The target is a HutD family protein from Micrococcaceae.

Target sequence: MLIIPFASLKPQPWRNAGGTTREIAAGGNADTPDWRLSIADLDQAGSFSAFPGLERTFMLIEGEVVELTVDGEVRRLERFRPLRFDGGSAVSCALPTGPCRALNIMVRKDAAGAGILVAELSKKQPLALAEGQFAVLLQGKAEASDGSGTQQLDVFDTVAGAASGPAQEHGVEIAGRGFAALISVFAQAHPED

Starting minibinder sequence: MIEITPLRNPKGEVAYIRIRVSLGPYFLDISFPAGKDATPEVIERKAREAREAALEEAERVAR

Modelled complex:
Amino acid sequence: MLIIPFASLKPQPWRNAGGTTREIAAGGNADTPDWRLSIADLDQAGSFSAFPGLERTFMLIEGEVVELTVDGEVRRLERFRPLRFDGGSAVSCALPTGPCRALNIMVRKDAAGAGILVAELSKKQPLALAEGQFAVLLQGKAEASDGSGTQQLDVFDTVAGAASGPAQEHGVEIAGRGFAALISVFAQAHPED
Amino acid sequence: MIEITPLRNPKGEVAYIRIRVSLGPYFLDISFPAGKDATPEVIERKAREAREAALEEAERVAR
Repeated sequence: MLIIPFASLKPQPWRNAGGTTREIAAGGNADTPDWRLSIADLDQAGSFSAFPGLERTFMLIEGEVVELTVDGEVRRLERFRPLRFDGGSAVSCALPTGPCRALNIMVRKDAAGAGILVAELSKKQPLALAEGQFAVLLQGKAEASDGSGTQQLDVFDTVAGAASGPAQEHGVEIAGRGFAALISVFAQAHPED
Repeated sequence: MIEITPLRNPKGEVAYIRIRVSLGPYFLDISFPAGKDATPEVIERKAREAREAALEEAERVAR
């Protein structure tokens, strides 16, 4: 069972000093990742780097609102609501409610797709994580389990899902009280899905 | 089912209204500027749009 503690992630300051990024995981092509999952701290208004060929999905996980200007159009990055846009767009942000933290997943459009949604956790109905899925604890108390054991999670820890197979008959599950972001990354994305 | 919360700017003034919209075990929050234009009709429309977006995202997550 793979758990990526938030405390183990290295913050990398942005060149414009507007925030920091912590990479959680990346995968796909060995030379250049097909996807990257990260947590960003947004401390000051400013512009984002453009990433042509990528699709970005942002979701606020701490704080309330970020106002993005995406190719001249104002969009809102809202808490617990994913916003998907072209990574090649010109993006700037304003922080009307102060500093925020966001979950970010970027995918190469020709190689992968992603989805992200918040789930309320339950002790009675554990959240199952398949291969290509991740959960990030957002609030509350939870534990991750598989056939080999159980581990308590801290807020913003990430749990990676796993394929079910002979060595992993019991998939990875998260149970508790609170909220978690469920992220799916899937290969060979169709253009419109 | 619908939960409404005022969001304050750093000066403490209400700037946005947040609505929590549930879809089974999943939910999302939406927000929009506070003020006289945040009528019950606007809130209902925003909530319906958010529910539709949550359904689409749930399908992507299920892949």

All structures and outcomes described here are computed from a structural model, so they are plausible predictions that no measurement has verified.

The first variant changes the binder's Ala54 to Arg and Val61 to Met, both in its helix. Ala54 only grazes target Leu117, while Val61 rests against target Gly115, Ile116, Leu117 and Leu182 and hydrogen-bonds through its backbone to Gln133 and Ser184. The pair is computed to be unfavorable, and the starting design remains the parent. The model cannot place the variant reliably. Longer side chains may crowd this hydrophobic patch, though either replacement could be responsible.

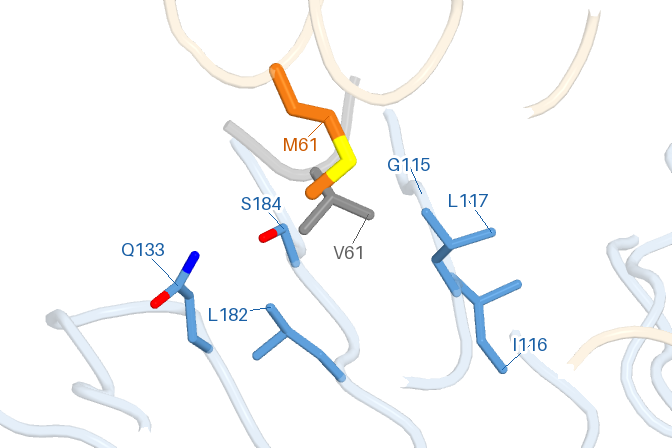
Val61 to Met, overlaid on the parent's pose near target Leu117 and Leu182, with the old side chain gray, the new one orange and target residues blue. Dashes in these pictures mark polar contacts in a single prediction; a bond that most other predictions lack is treated as absent in the text.

Tyr16 to His and Phe27 to Ile alter the binder's second and third strands. Tyr16 has no steady contact, whereas Phe27 touches target Phe80, Val118, Ala119 and Phe179 and pairs its backbone with Val118. The variant is predicted to impair binding. Its placement is uncertain, plausibly because isoleucine covers less surface than the ring, although His16 may contribute.

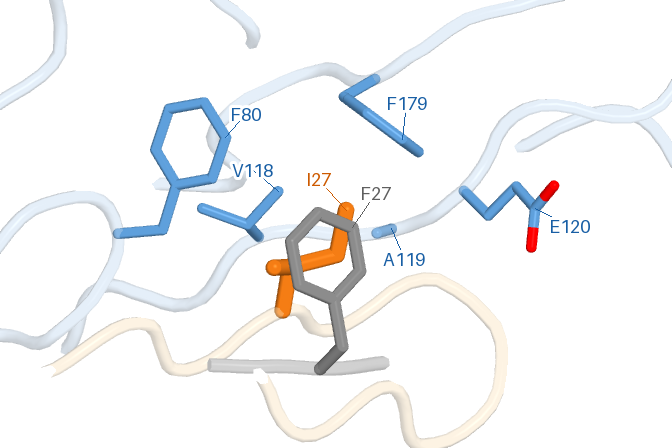
Phe27 to Ile, overlaid on the parent's pose beside target Phe80, Val118 and Phe179.

Ala53 to Glu changes a helix position with no steady target contact. The modelled interaction gets much stronger, and this variant becomes the parent. Glu53 forms a salt bridge with target Arg81, probably supplying a charge partner that alanine cannot. Binder Glu56 also gains a salt bridge with target Arg84, while a few other contacts rearrange.

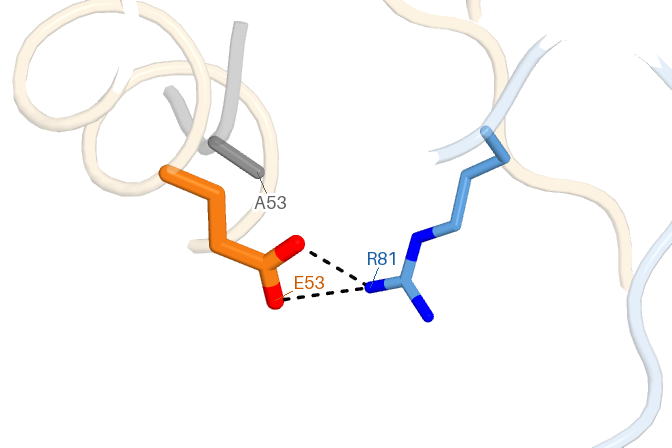
Ala53 to Glu beside target Arg81.

Glu53 to Tyr exchanges that partner of target Arg81 for an aromatic ring. It is computed to be strongly unfavorable. No dependable pose emerges, suggesting that the lost charge, the added bulk or both are costly.

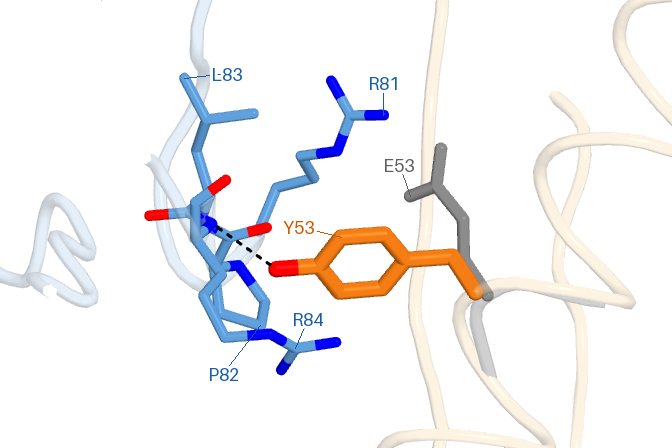
Glu53 to Tyr near target Arg81, Pro82 and Arg84.

Ile30 to Arg replaces a third-strand residue that leans on target Arg81. The modelled interaction gets weaker. Arg30 still touches Arg81, but it brings two positive charges together, and their repulsion is the likely cost.

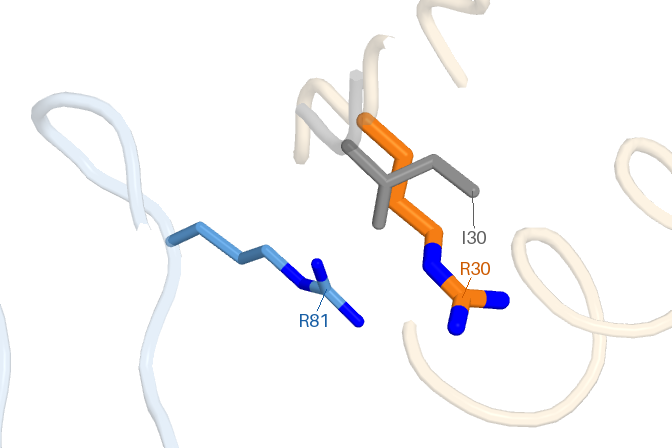
Ile30 to Arg next to target Arg81.

Glu57 to Phe changes a helix residue that forms a salt bridge with target Arg84, hydrogen-bonds to the backbone of Ile116 and touches Leu117. It is predicted to impair binding severely. The model finds no reliable arrangement, presumably because a phenyl ring can make neither polar interaction.

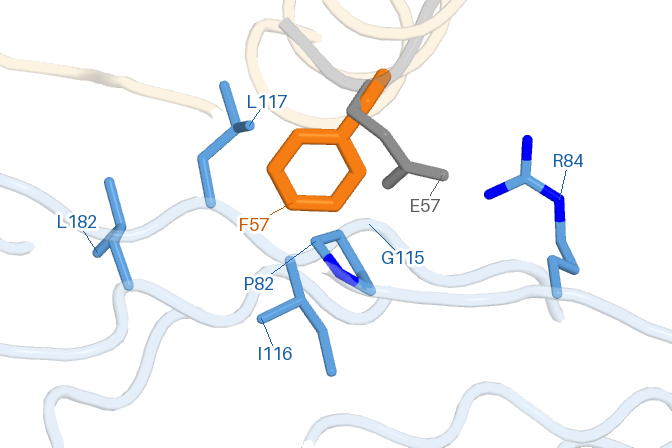
Glu57 to Phe, overlaid on the parent's pose near target Arg84, Ile116 and Leu117.

Arg63 to Lys alters the binder's C-terminal residue, which lies against target Phe186. Predicted binding is essentially unchanged, and the parent keeps Arg63. Lysine touches the same ring, so the two long, basic side chains appear interchangeable here.

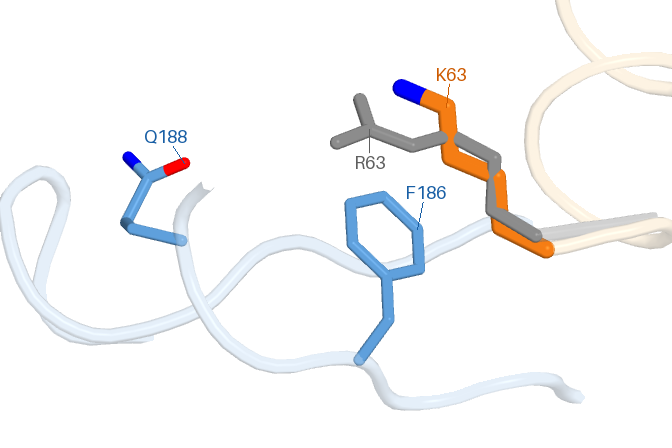
Arg63 to Lys beside target Phe186 and Gln188.

Leu28 to Val comes together with Glu57 to Trp. Leu28, on the third strand, contacts target Arg81, Pro82 and Leu117, and Glu57 engages target Arg84, Ile116 and Leu117. The combination is computed to be highly unfavorable. It has no trustworthy pose, which fits the loss of the glutamate's polar bonds, though the smaller Val28 may add to the cost.

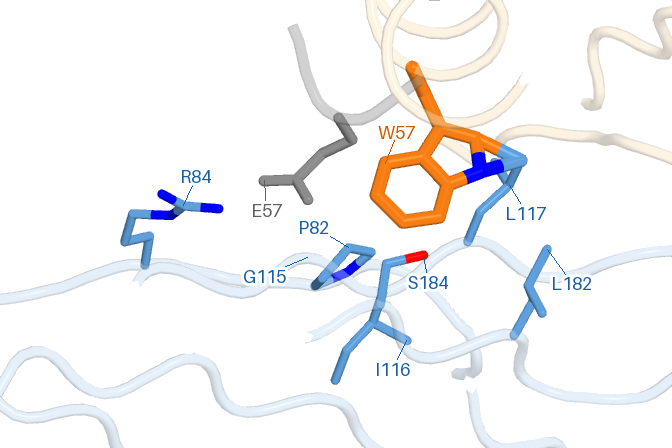
Glu57 to Trp among target Arg84, Ile116, Leu117 and Leu182.

Pro25 to Trp and Arg63 to Trp put large rings at two loop positions. Pro25 shares a backbone hydrogen bond with target Glu120, and Arg63 touches target Phe186. The modelled interaction gets far weaker. The binder's position becomes uncertain, so contacts cannot explain the result. One possibility is that proline shapes the loop leading into the third strand.

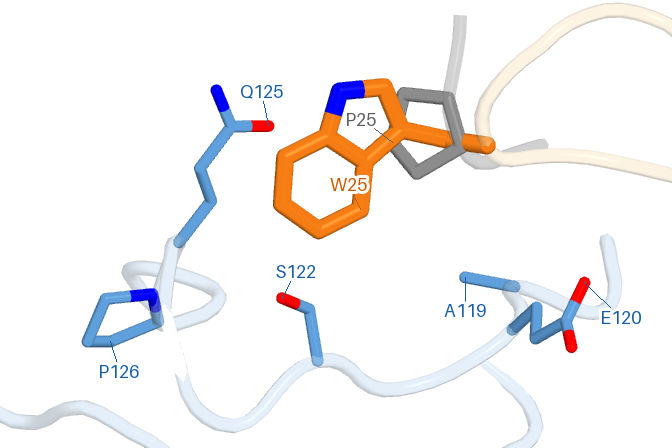
Pro25 to Trp near target Ala119, Glu120 and Pro126.

Ile30 to Pro and Glu53 to Lys change two neighbours of target Arg81, one resting against it and one pairing with its charge. Together they are predicted to impair binding greatly. No clear pose results. Lysine could repel the arginine and proline could disrupt the strand, but these effects cannot be separated.

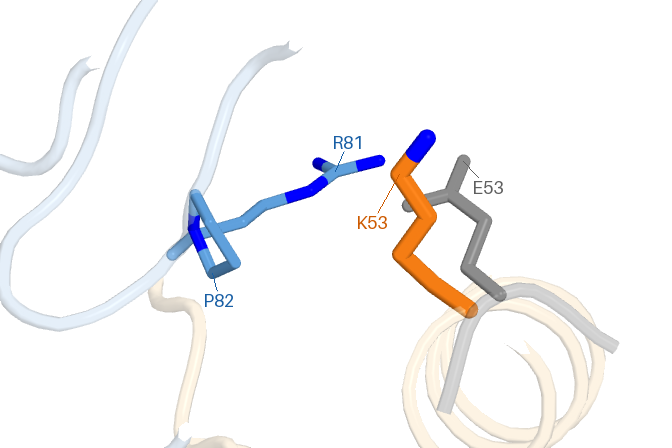
Glu53 to Lys beside target Arg81 and Pro82.

Leu7 to Tyr is paired with Glu53 to Asp. Leu7, on the first strand, just brushes target Glu78, while Glu53 bridges to target Arg81. This variant is computed to be very unfavorable, and the model cannot settle on a placement. Aspartate keeps the charge but is one methylene shorter, so reach may matter, although Tyr7 could also be the cause.

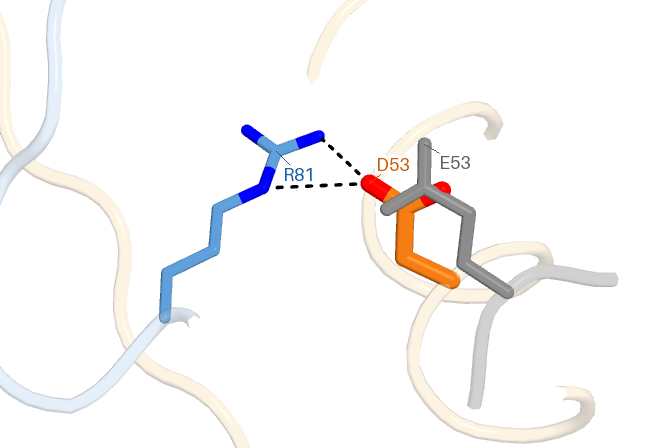
Glu53 to Asp with target Arg81.

Ser31 to Thr adds a methyl group to a third-strand residue that hydrogen-bonds to target Arg76 and Glu78. The replacement is predicted to improve binding and joins Glu53 in the parent. Thr31 sits against Glu78 without those hydrogen bonds. Elsewhere, binder Glu57 gains contact with target Pro82, and binder Tyr26 loses target Leu127. Closer packing, or threonine's preference for strands, may account for the gain.

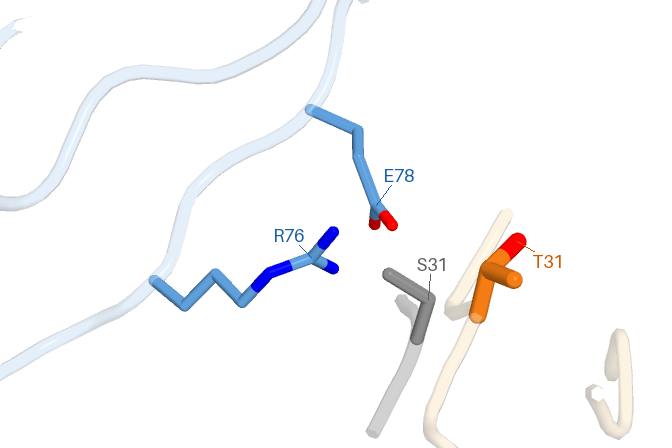
Ser31 to Thr beside target Arg76 and Glu78.

Leu28 to Val, now on its own, shortens a side chain that contacts target Leu117 in this parent. The modelled interaction gets weaker. Val28 only skims target Phe80, Arg81 and Leu117, suggesting that leucine's length is needed to fill the space.

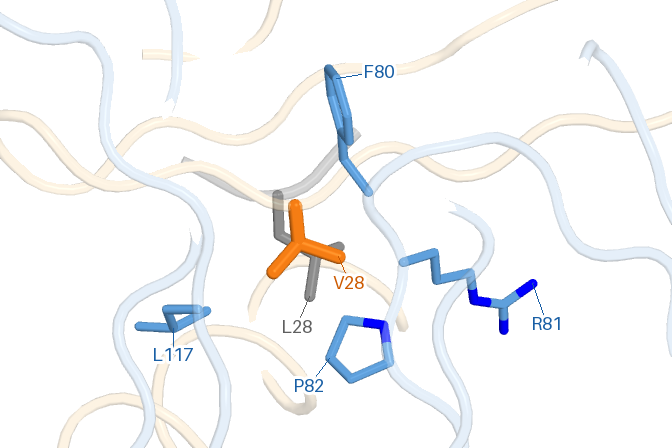
Leu28 to Val near target Phe80, Arg81 and Leu117.

Tyr26 to Arg replaces a third-strand ring that covers target Leu117, Ala119 and Leu182. It is computed to be strongly unfavorable. The variant cannot be positioned with confidence, probably because a charged group is a poor match for this nonpolar surface.

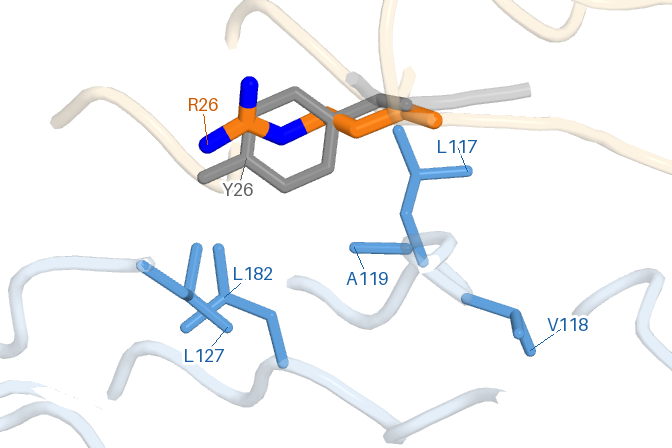
Tyr26 to Arg among target Leu117, Ala119 and Leu182.

Phe27 to Asp changes the adjacent ring, which touches target Phe80, Val118 and Phe179 while its backbone pairs with Val118. The replacement is predicted to impair binding sharply, and no convincing pose remains. As in the variant carrying isoleucine here, lost aromatic packing is a likely cause, now compounded by a charge among hydrophobic residues.

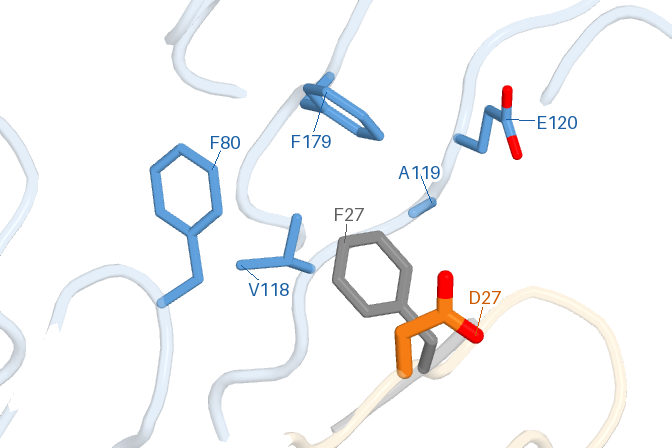
Phe27 to Asp, overlaid on the parent's pose beside target Phe80, Val118 and Phe179.

Glu53 to Phe puts a nonpolar ring in place of the salt bridge to target Arg81. The modelled interaction gets much weaker. As with tyrosine, the pose is unreliable. Alanine allows a pose without any salt bridge, so aromatic bulk probably carries a penalty beyond the missing charge.

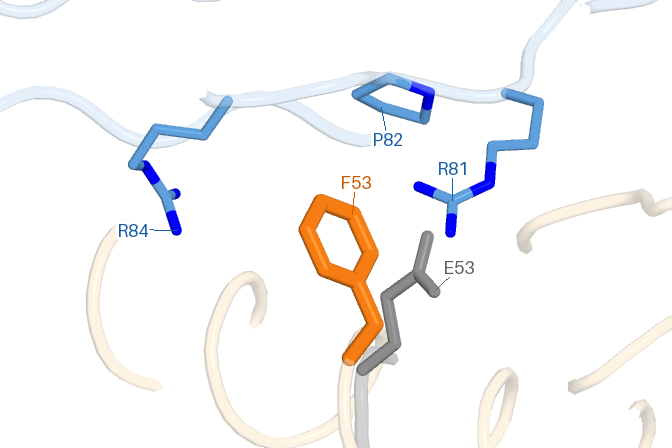
Glu53 to Phe near target Arg81, Pro82 and Arg84.

Ile30 to Glu and Arg63 to Ile change residues that lie against target Arg81 and Phe186, respectively. The pair is computed to be highly favorable, and both replacements are kept. Glu30 forms a salt bridge with Arg81, while Ile63 leaves Phe186 and only lightly touches target Leu117 and Leu182. The salt bridge is the more plausible source of the gain, given the opposite result with Arg30, but neither replacement is tested alone.

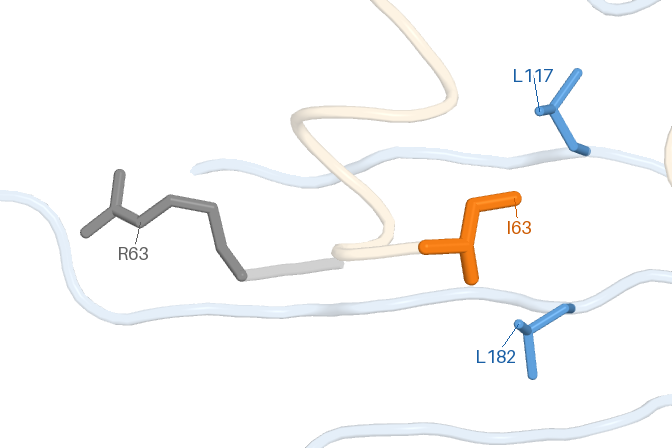
Arg63 to Ile near target Leu117 and Leu182, with the previous binder overlaid on the new pose.

The best design overall carries Ile30 to Glu, Ser31 to Thr, Ala53 to Glu and Arg63 to Ile. It is predicted to bind far better than the starting design, with a confidently modelled interface.

Final sequence: MIEITPLRNPKGEVAYIRIRVSLGPYFLDETFPAGKDATPEVIERKAREAREEALEEAERVAI

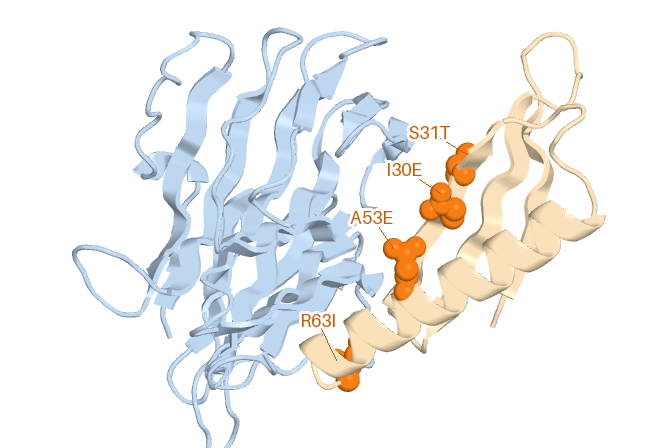
The final complex, with the target pale blue, the binder pale orange and side chains that differ from the start as orange spheres.

The predictions favor a binder that meets this target with its third strand and its helix, combining hydrophobic packing with acidic side chains. On the strand, they favor aromatic rings at Tyr26 and Phe27 and the full length of Leu28, which together cover target Leu117, Val118, Ala119, Phe179 and Leu182. Binder Val61 extends this packing from the helix. Backbone hydrogen bonds join binder Pro25 and Phe27 to target Glu120 and Val118, and threonine is preferred to serine at binder position 31, against target Glu78.

The target's arginines are best matched by glutamates: binder Glu30 and Glu53 for Arg81, and binder Glu56 and Glu57 for Arg84. Binder Arg60 adds a salt bridge to target Glu55, while binder position 63 appears less demanding. The predictions disfavor positive charge facing target Arg81, aromatic rings at binder positions 53 and 57, charged residues in place of Tyr26 or Phe27, and a shorter side chain at Leu28.